Mutating a minibinder against an MFS transporter from Gordonia bronchialis

The target is a major facilitator superfamily (MFS) transporter from the bacterium Gordonia bronchialis, and the sequence used here may represent just one of its domains. The binder is an 80-residue minibinder.

Target sequence: MIFEPEPDDGPVEVSATYRVAEERHDEFLDAMAAVARSRRRTGARNWRLYRSGDEPDRFVEQFIVSSWSEYRRQHRDRWTSYDHDNVARVLAMTGSGEPDEEHLFTTDVR

Starting binder sequence: HYWTEGFTREEREEILAILEEILEVARRKGKATEEDIEAILRRAEGRVPPRVIEAVRDYFGPYPEKEYEYFVRILRELLA

Predicted starting complex, target first:
């Protein structure tokens, strides 16, 4: 995180990128269904999973949370052990073990 | 916003009843599977609004019994 958002800044669009070997795609998609439920239950809207047309092993989940404080509360206050296990299962398939996340806030155009 | 804010009191009560059915299956079997949950939801079709069915599908999966106890307790508290 490069700048300090205010707690009520939002909406926040969150993107997480995963690179998954082809032989694990089916397992990854099953695991991502569980992650989607975890995110929706804890405050995410408009959850989508994308597969890159340019890089076929790259997947991106995207979702919106109403504010920065709601996003931070998602993990700290609302996730159960099973929710954490679901994400850990996905990360284990990526080879890096860490999510590649971006947190995007709307900005004005001219 | 917690997911409950998008639902009326009546809808929350209907969701709670479904979670209680899932919890009962989990208590009896050790865990309610995806198939168990879908069977419960199919029986509820036509008796609750479709958005209640969708909510259960979107937010709840084959969580362990103790986590369903927690979900039920929280929703009961919100409805009290």
């Amino acid at each position: 995180m490069i700048f300090e958002p205010e707690p009520d800044d939002g909406p926040v669009e969150v993107s997480a990128t995963y690179r998954v070997a082809e032989e694990r795609h089916d397992e990854f998609l099953d695991a991502m269904a569980a992650v989607a439920r975890s995110r929706r239950r804890t405050g995410a809207r408009n959850w989508r999973l994308y597969r890159s047309g340019d890089e076929p092993d790259r997947f991106v989940e995207q979702f919106i949370v109403s504010s920065w404080s709601e996003y931070r509360r998602q993990h700290r206050d609302r996730w159960t052990s099973y929710d954490h296990d679901n994400v850990a299962r996905v990360l284990a398939m990526t080879g890096s073990g860490e999510p590649d996340e971006e947190h995007l806030f709307t900005t004005d155009v001219r | 916003h917690y997911w409950t804010e998008g639902f009326t009191r009546e809808e929350r009560e209907e969701i709670l009843a479904i979670l209680e059915e899932i919890l009962e299956v989990a208590r009896r079997k050790g865990k309610a599977t995806e198939e168990d949950i879908e069977a419960i939801l199919r029986r509820a079709e036509g008796r609750v609004p479709p958005r209640v069915i969708e909510a259960v599908r979107d937010y709840f999966g084959p969580y362990p019994e103790k986590e369903y106890e927690y979900f039920v307790r929280i929703l009961r508290e919100l409805l009290a």

The site is mostly helical and rich in arginine. One stretch of the target supplies R37, S38, R40, R41 and T42, and another supplies D77, R78, T80, S81, Y82 and D83. Arginine offers a binder both a charged tip that donates hydrogen bonds and a long stem against which nonpolar side chains can rest.

The starting binder meets this surface with its N-terminal loop, E34 in helix 2, the end of helix 3, the loop that follows, and helix 4. Each design below makes one mutation in the current lead, the best design up to that point, and is compared with it. All structures and outcomes here are computed predictions, and none has been tested by experiment.

Design 1. Y59->S, in helix 3, is predicted to be very helpful. The tyrosine lies against the target's R40 and R41, whereas the serine keeps only the contact with R41. Around it, the binder's D58 gains a backbone hydrogen bond to R40, P62 meets the target's Y82, and Y63 gains a hydrogen bond to R41, although E67 stops resting against Y82. A plausible reading is that the large ring holds this part of the binder away from the target and a small residue lets its neighbors settle in. This design becomes the current lead.

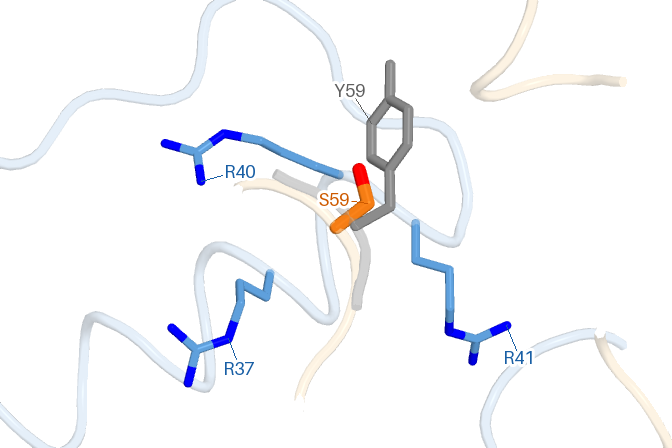
Y59->S beside target residues R37, R40 and R41, with the old side chain in gray, the new one in orange and the target's residues in blue. Here and below, any dashes link polar atoms that lie close in one sampled model; some don't hold up in repeat predictions, and the text doesn't count them.

Design 2. E67->N, in helix 4, is predicted to be very harmful. The glutamate lies against the target's T80 and forms hydrogen bonds with it and with the backbone of S81. With asparagine, the binder can no longer be placed reliably on the target. Asparagine is shorter and uncharged, so it probably cannot reproduce the way the carboxylate reaches these partners. The lead keeps E67.

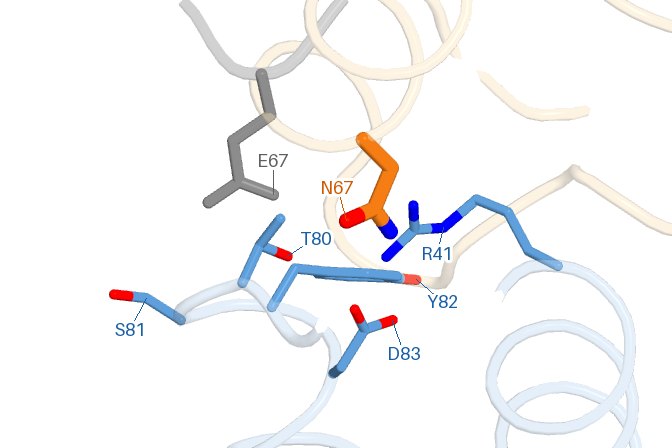
E67->N, overlaid on the earlier design's pose, with target residues R41, T80, S81, Y82 and D83.

Design 3. The prediction for F71->Y, also in helix 4, is strongly harmful. The phenylalanine touches both R41 and T80 of the target, bridging the two stretches of the site, and the tyrosine variant has no dependable binding mode. Since the only addition is a hydroxyl, the ring may occupy a snug space with no room or hydrogen-bond partner for a polar tip.

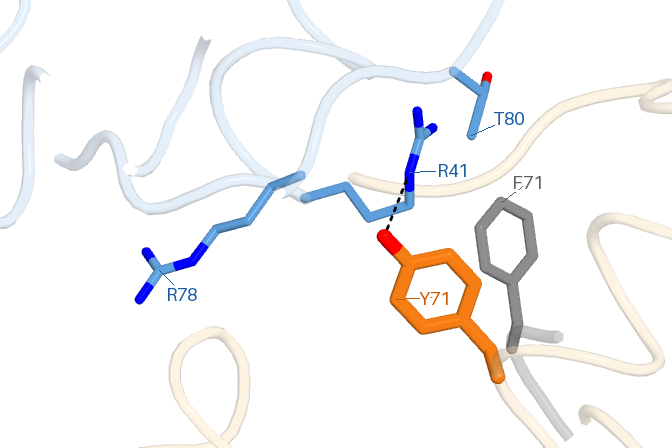
F71->Y with target residues R41, R78 and T80.

Design 4. D58->F, in helix 3, is predicted to be harmful. The backbone hydrogen bond to the target's R40 survives, and the new ring even adds contact with that arginine, so the contacts alone do not explain the result. One possibility is that a negative charge suits the neighborhood of R37 and R40 better than an exposed greasy ring does. D58 stays.

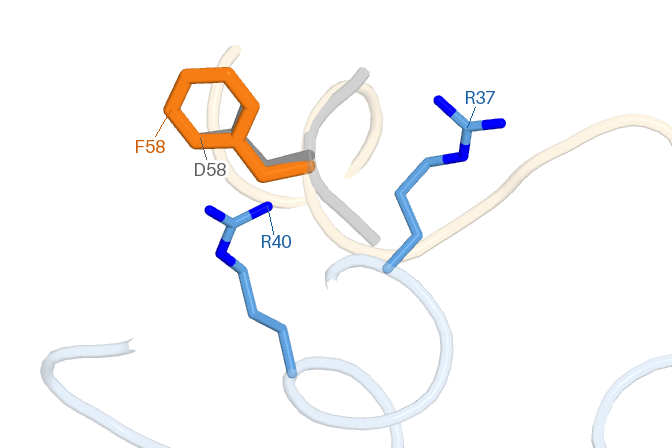
D58->F with target residues R37 and R40.

Design 5. Y63->S, in the loop between helices 3 and 4, comes out as very harmful in the prediction. The tyrosine forms hydrogen bonds with the target's R41 and D83 while lying against Y82 and D83. With serine, the modelled complex becomes uncertain. Serine also has a hydroxyl, but it sits close to the backbone, presumably too far from those partners, and there is no ring to cover Y82.

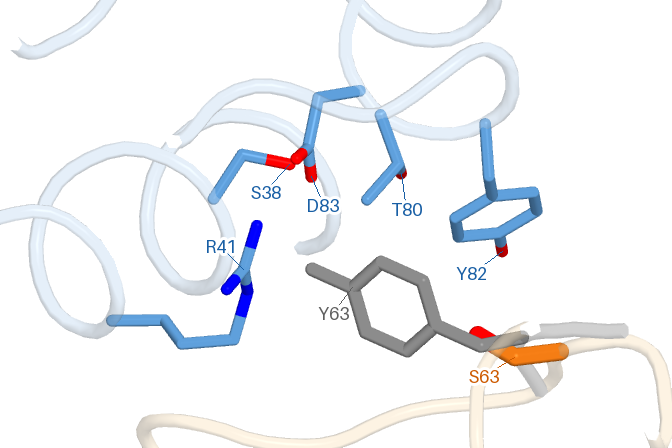
Y63->S, overlaid on the earlier design's pose, with target residues S38, R41, T80, Y82 and D83.

Design 6. F60->M, at the start of the same loop, is predicted to be harmless, leaving the design about as good as before. Methionine rests against the target's R41 as phenylalanine does, and a backbone hydrogen bond to R37 appears. This suggests that a flexible nonpolar chain can cover the arginine about as well as a ring. With no clear gain, the lead retains F60.

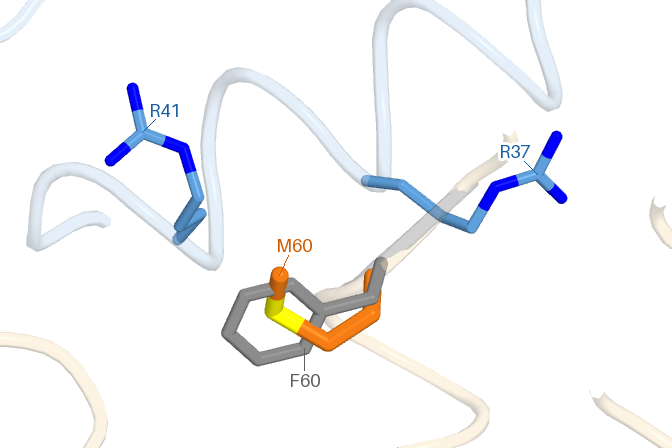
F60->M with target residues R37 and R41.

Design 7. F71->N is predicted to do great harm. The ring that spans the target's R41 and T80 gives way to a small polar amide, and no convincing complex emerges. Taken with the tyrosine in design 3, this suggests that the position needs a well-fitted, wholly nonpolar side chain.

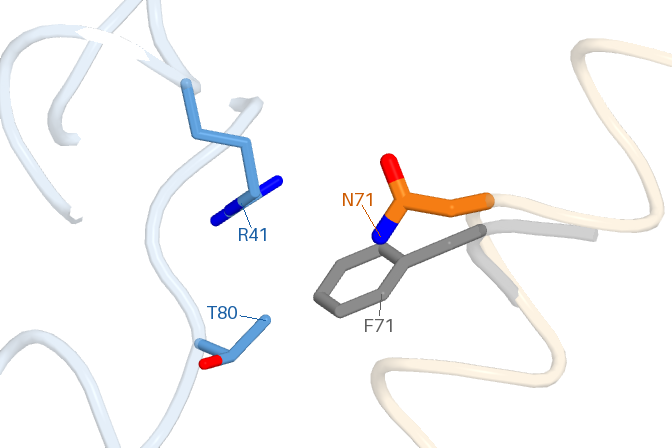
F71->N, overlaid on the earlier design's pose, with target residues R41 and T80.

Design 8. For G61->Y, in the loop after helix 3, the predicted effect is very harmful. The glycine only grazes the target's R37, yet the tyrosine variant has no reliable placement. Lost contacts can hardly account for that. Glycine adopts backbone angles that other residues find costly and takes up almost no room, so a tyrosine may distort the loop or crowd the target.

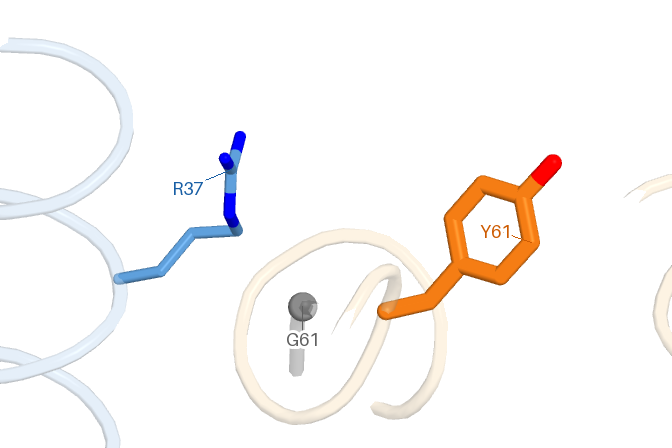
G61->Y with target residue R37.

Design 9. Y63->H is predicted to be severely harmful. Histidine is aromatic and can form hydrogen bonds, but the binder's position on the target again becomes doubtful. Its smaller ring probably cannot cover the target's Y82 and also reach R41 and D83, as the tyrosine does. The lead is still design 1.

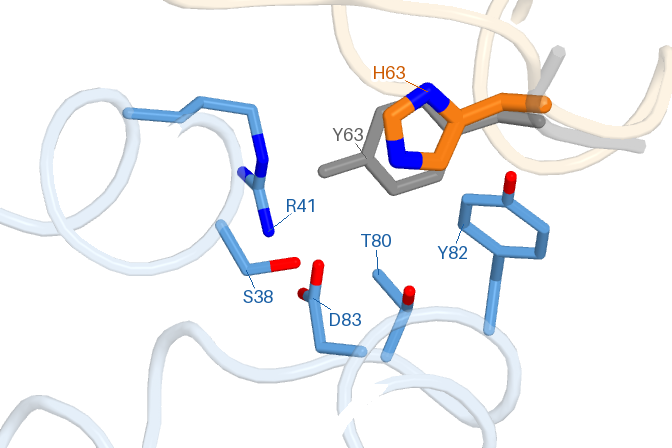
Y63->H, overlaid on the earlier design's pose, with target residues S38, R41, T80, Y82 and D83.

Design 10. Y70->F, in helix 4, is predicted to be helpful. In the current lead the tyrosine merely brushes the target's D77, while the phenylalanine settles against R78 and T80. The binder's I74 also comes into contact with R78, and Y63 gains a hydrogen bond to S38. Removing the hydroxyl probably lets the ring sit closer to the nonpolar parts of arginine and threonine without burying a polar group. This design, carrying S59 and F70, takes over as the current lead.

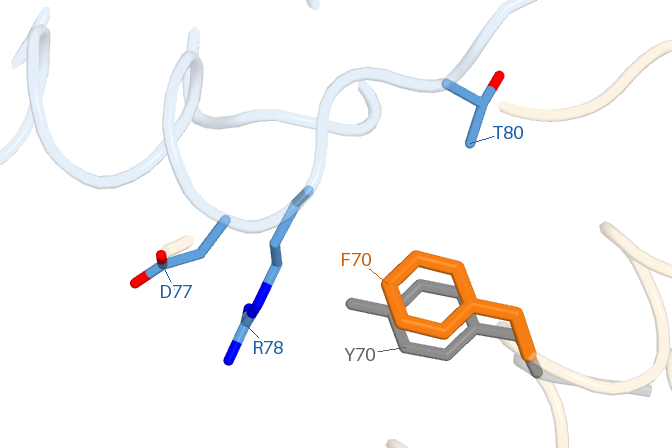
Y70->F with target residues D77, R78 and T80.

Design 11. A large harmful effect is predicted for E67->L. In this lead the glutamate touches the target's T80 and forms hydrogen bonds with it and with the backbone of S81 and Y82. The leucine variant yields no trustworthy complex. Leucine could supply nonpolar contact, but its side chain cannot accept hydrogen bonds, so those polar links appear to be central to what E67 contributes.

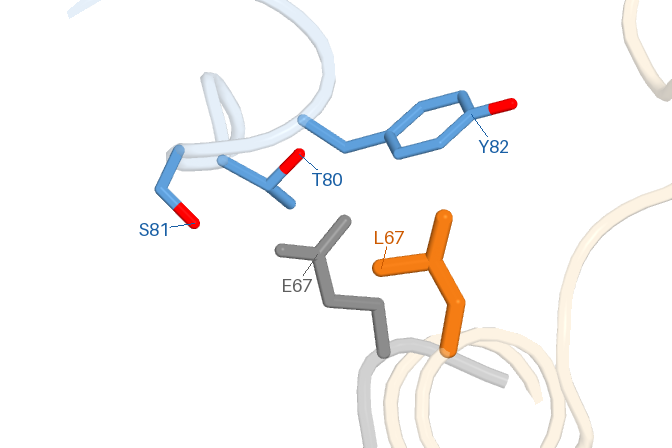
E67->L with target residues T80, S81 and Y82.

Design 12. W3->Y, in the N-terminal loop, is helpful according to the prediction. By this stage the tryptophan has no consistent contact with the target. The tyrosine lies against the target's R41, and their two backbones form a hydrogen bond, while the binder's neighboring Y2 gains contact with T42. The smaller ring may let the N-terminal segment come close enough to pair its main chain with the target's. Y3 joins S59 and F70 in the new current lead.

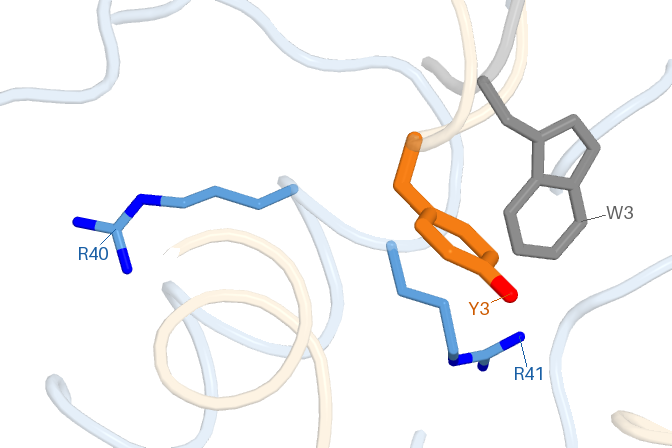
W3->Y, with the old binder overlaid on the new pose, beside target residues R40 and R41.

Design 13. E67->N, now made in this later lead, is predicted to be very harmful. Asparagine still touches the target's T80, but the hydrogen bonds to T80 and to the backbone of S81 and Y82 are gone. The damage also spreads: the binder's Y2 loses contact with R41, Y3 loses its backbone hydrogen bond to R41, and P62 parts from Y82. This suggests that E67 helps position the whole binder, and that the gains at positions 3 and 70 do not make it dispensable.

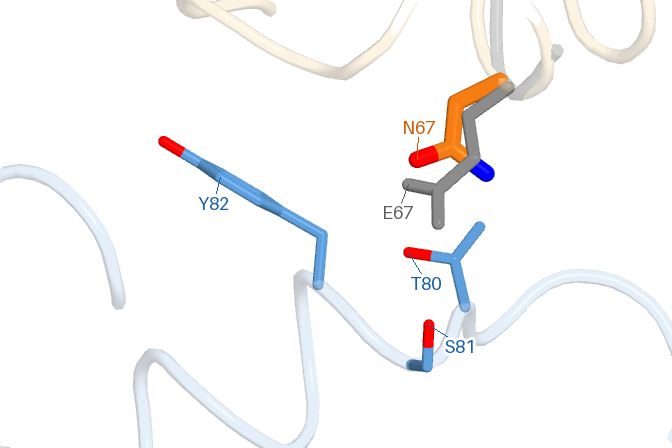
E67->N with target residues T80, S81 and Y82.

Design 14. G61->E proves very harmful in the prediction. Glycine makes only glancing contact with the target's R37, and a glutamate could in principle form a salt bridge there, but the model finds no dependable arrangement of the two proteins. With both an aromatic and an acidic replacement faring badly, the likelier explanation is the loop's need for glycine's flexibility or small size.

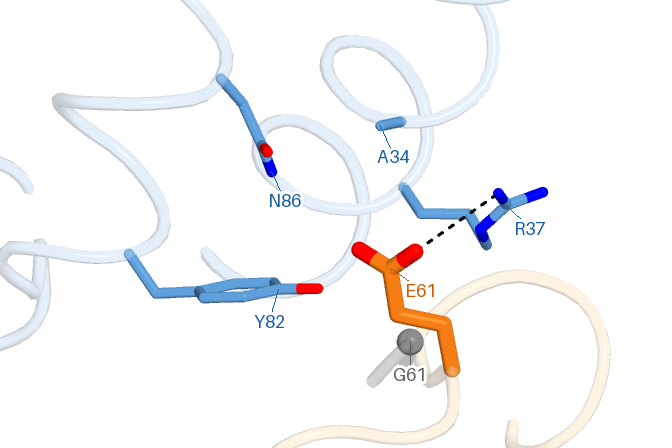
G61->E with target residues A34, R37, Y82 and N86.

Design 15. Y63->K is predicted to be highly harmful. Here the tyrosine forms hydrogen bonds with the target's S38 and D83 and lies against Y82 and D83, whereas the lysine variant cannot be positioned with any certainty. Lysine has the length and charge to pair with D83, but it lacks a flat ring and brings positive charge to an arginine-rich surface. Together with serine and histidine, it points to a need for tyrosine's combination of ring, reach and hydroxyl.

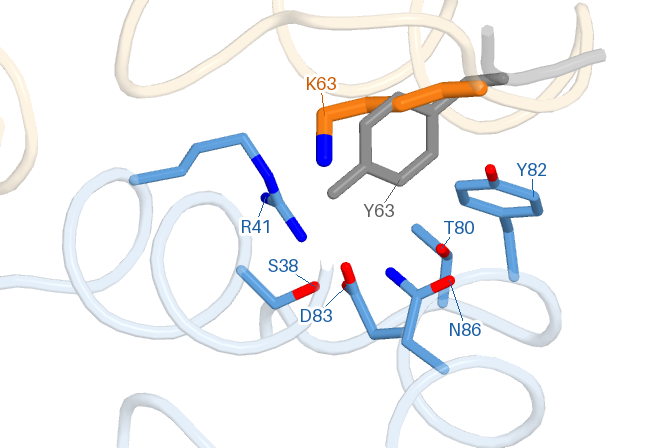
Y63->K, overlaid on the earlier design's pose, with target residues S38, R41, T80, Y82, D83 and N86.

Design 16. S59->Y, which restores the starting residue, carries a very harmful prediction. The serine sits against the target's R41, and with the ring back the binding mode is no longer well defined. This agrees with design 1 and supports the idea that bulk here obstructs a close fit, even with Y3 and F70 present.

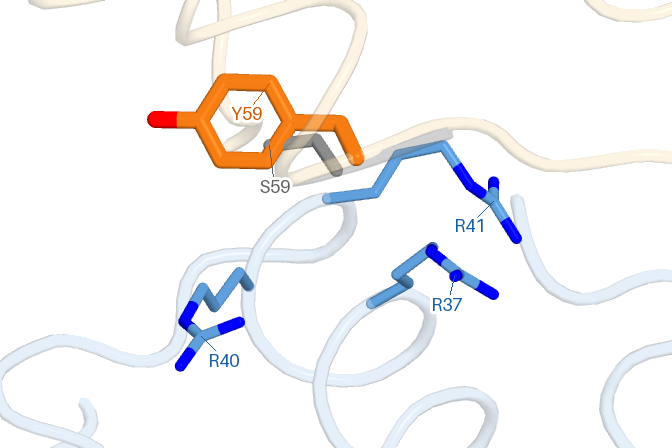
S59->Y with target residues R37, R40 and R41.

Design 17. The prediction marks P62->S, in the loop after helix 3, as harmful. Proline rests against the target's Y82, while serine hardly reaches it. Proline rings often stack well on aromatic side chains and also stiffen loops, so the mutation may cost both contact and shape. The lead keeps P62.

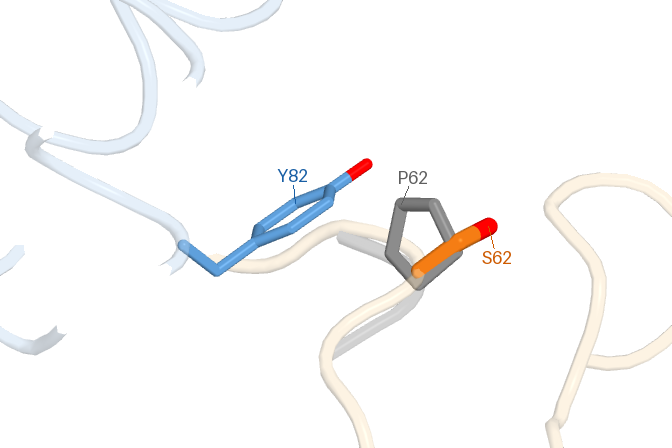
P62->S with target residue Y82.

Design 18. I74->L, in helix 4, is predicted to be harmful. Isoleucine lies against the target's R78, but leucine keeps no consistent contact with the target, and the backbone hydrogen bond between the binder's Y3 and the target's R41 is also lost. The two side chains are the same size and differ in where they branch, so shape is the likely cause. I74 is retained.

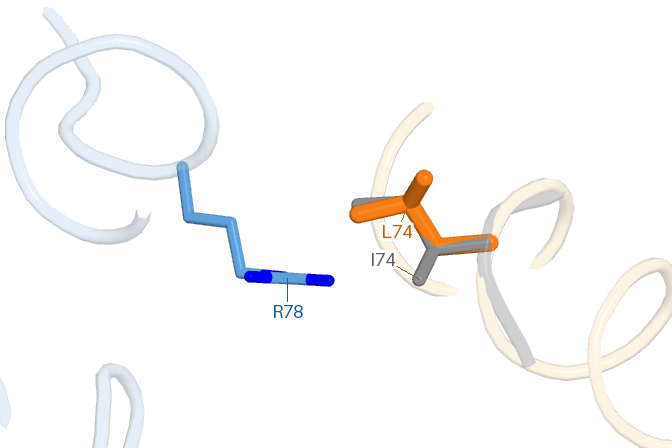
I74->L with target residue R78.

The best design overall is design 12, which differs from the starting binder by W3->Y/Y59->S/Y70->F. It is predicted to be much better than the start, and its interface is modelled with confidence.

Final binder sequence: HYYTEGFTREEREEILAILEEILEVARRKGKATEEDIEAILRRAEGRVPPRVIEAVRDSFGPYPEKEYEFFVRILRELLA

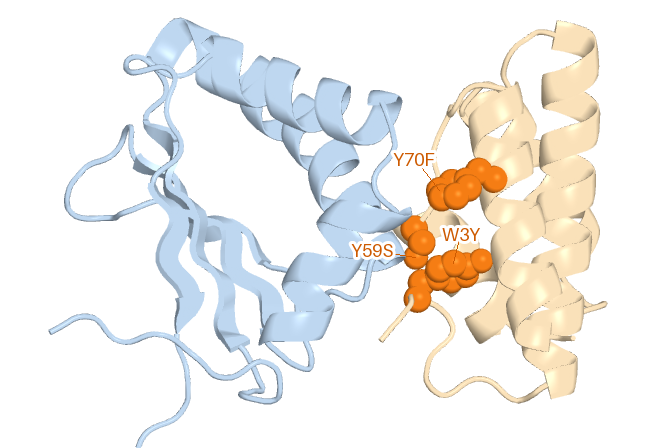
The whole final complex, with the target in pale blue, the binder in pale orange and the side chains that differ from the start as orange spheres.

On this target, the predictions favor a binder that gathers around R41, covers R78 and T80, and forms hydrogen bonds along the stretch from T80 to D83. Three binder side chains stand out. Position 63 favors tyrosine, which lies against Y82 and bonds to S38 and D83. Position 67 favors glutamate, which reaches T80 and the backbone of S81 and Y82. Position 71 favors phenylalanine, which spans R41 and T80. Every replacement tried at these positions is predicted to be very harmful.

Around them, the predictions favor a close fit over bulk: a small serine at binder position 59 and tyrosine over tryptophan at 3, both against the target's R41, with phenylalanine at 70 and isoleucine at 74 against R78. The loop does best with glycine at 61 and proline at 62, while position 60 accepts phenylalanine or methionine. At the edges, the binder's E34 and E5 form salt bridges with the target's R37 and R45, and its H1 bonds to S66, though no mutation tests their worth.

The changes to avoid, by these predictions, are large rings at binder positions 58 and 59, a side chain in place of the glycine at 61, hydroxyls on the rings at 70 and 71, and a shorter or nonpolar residue at 67.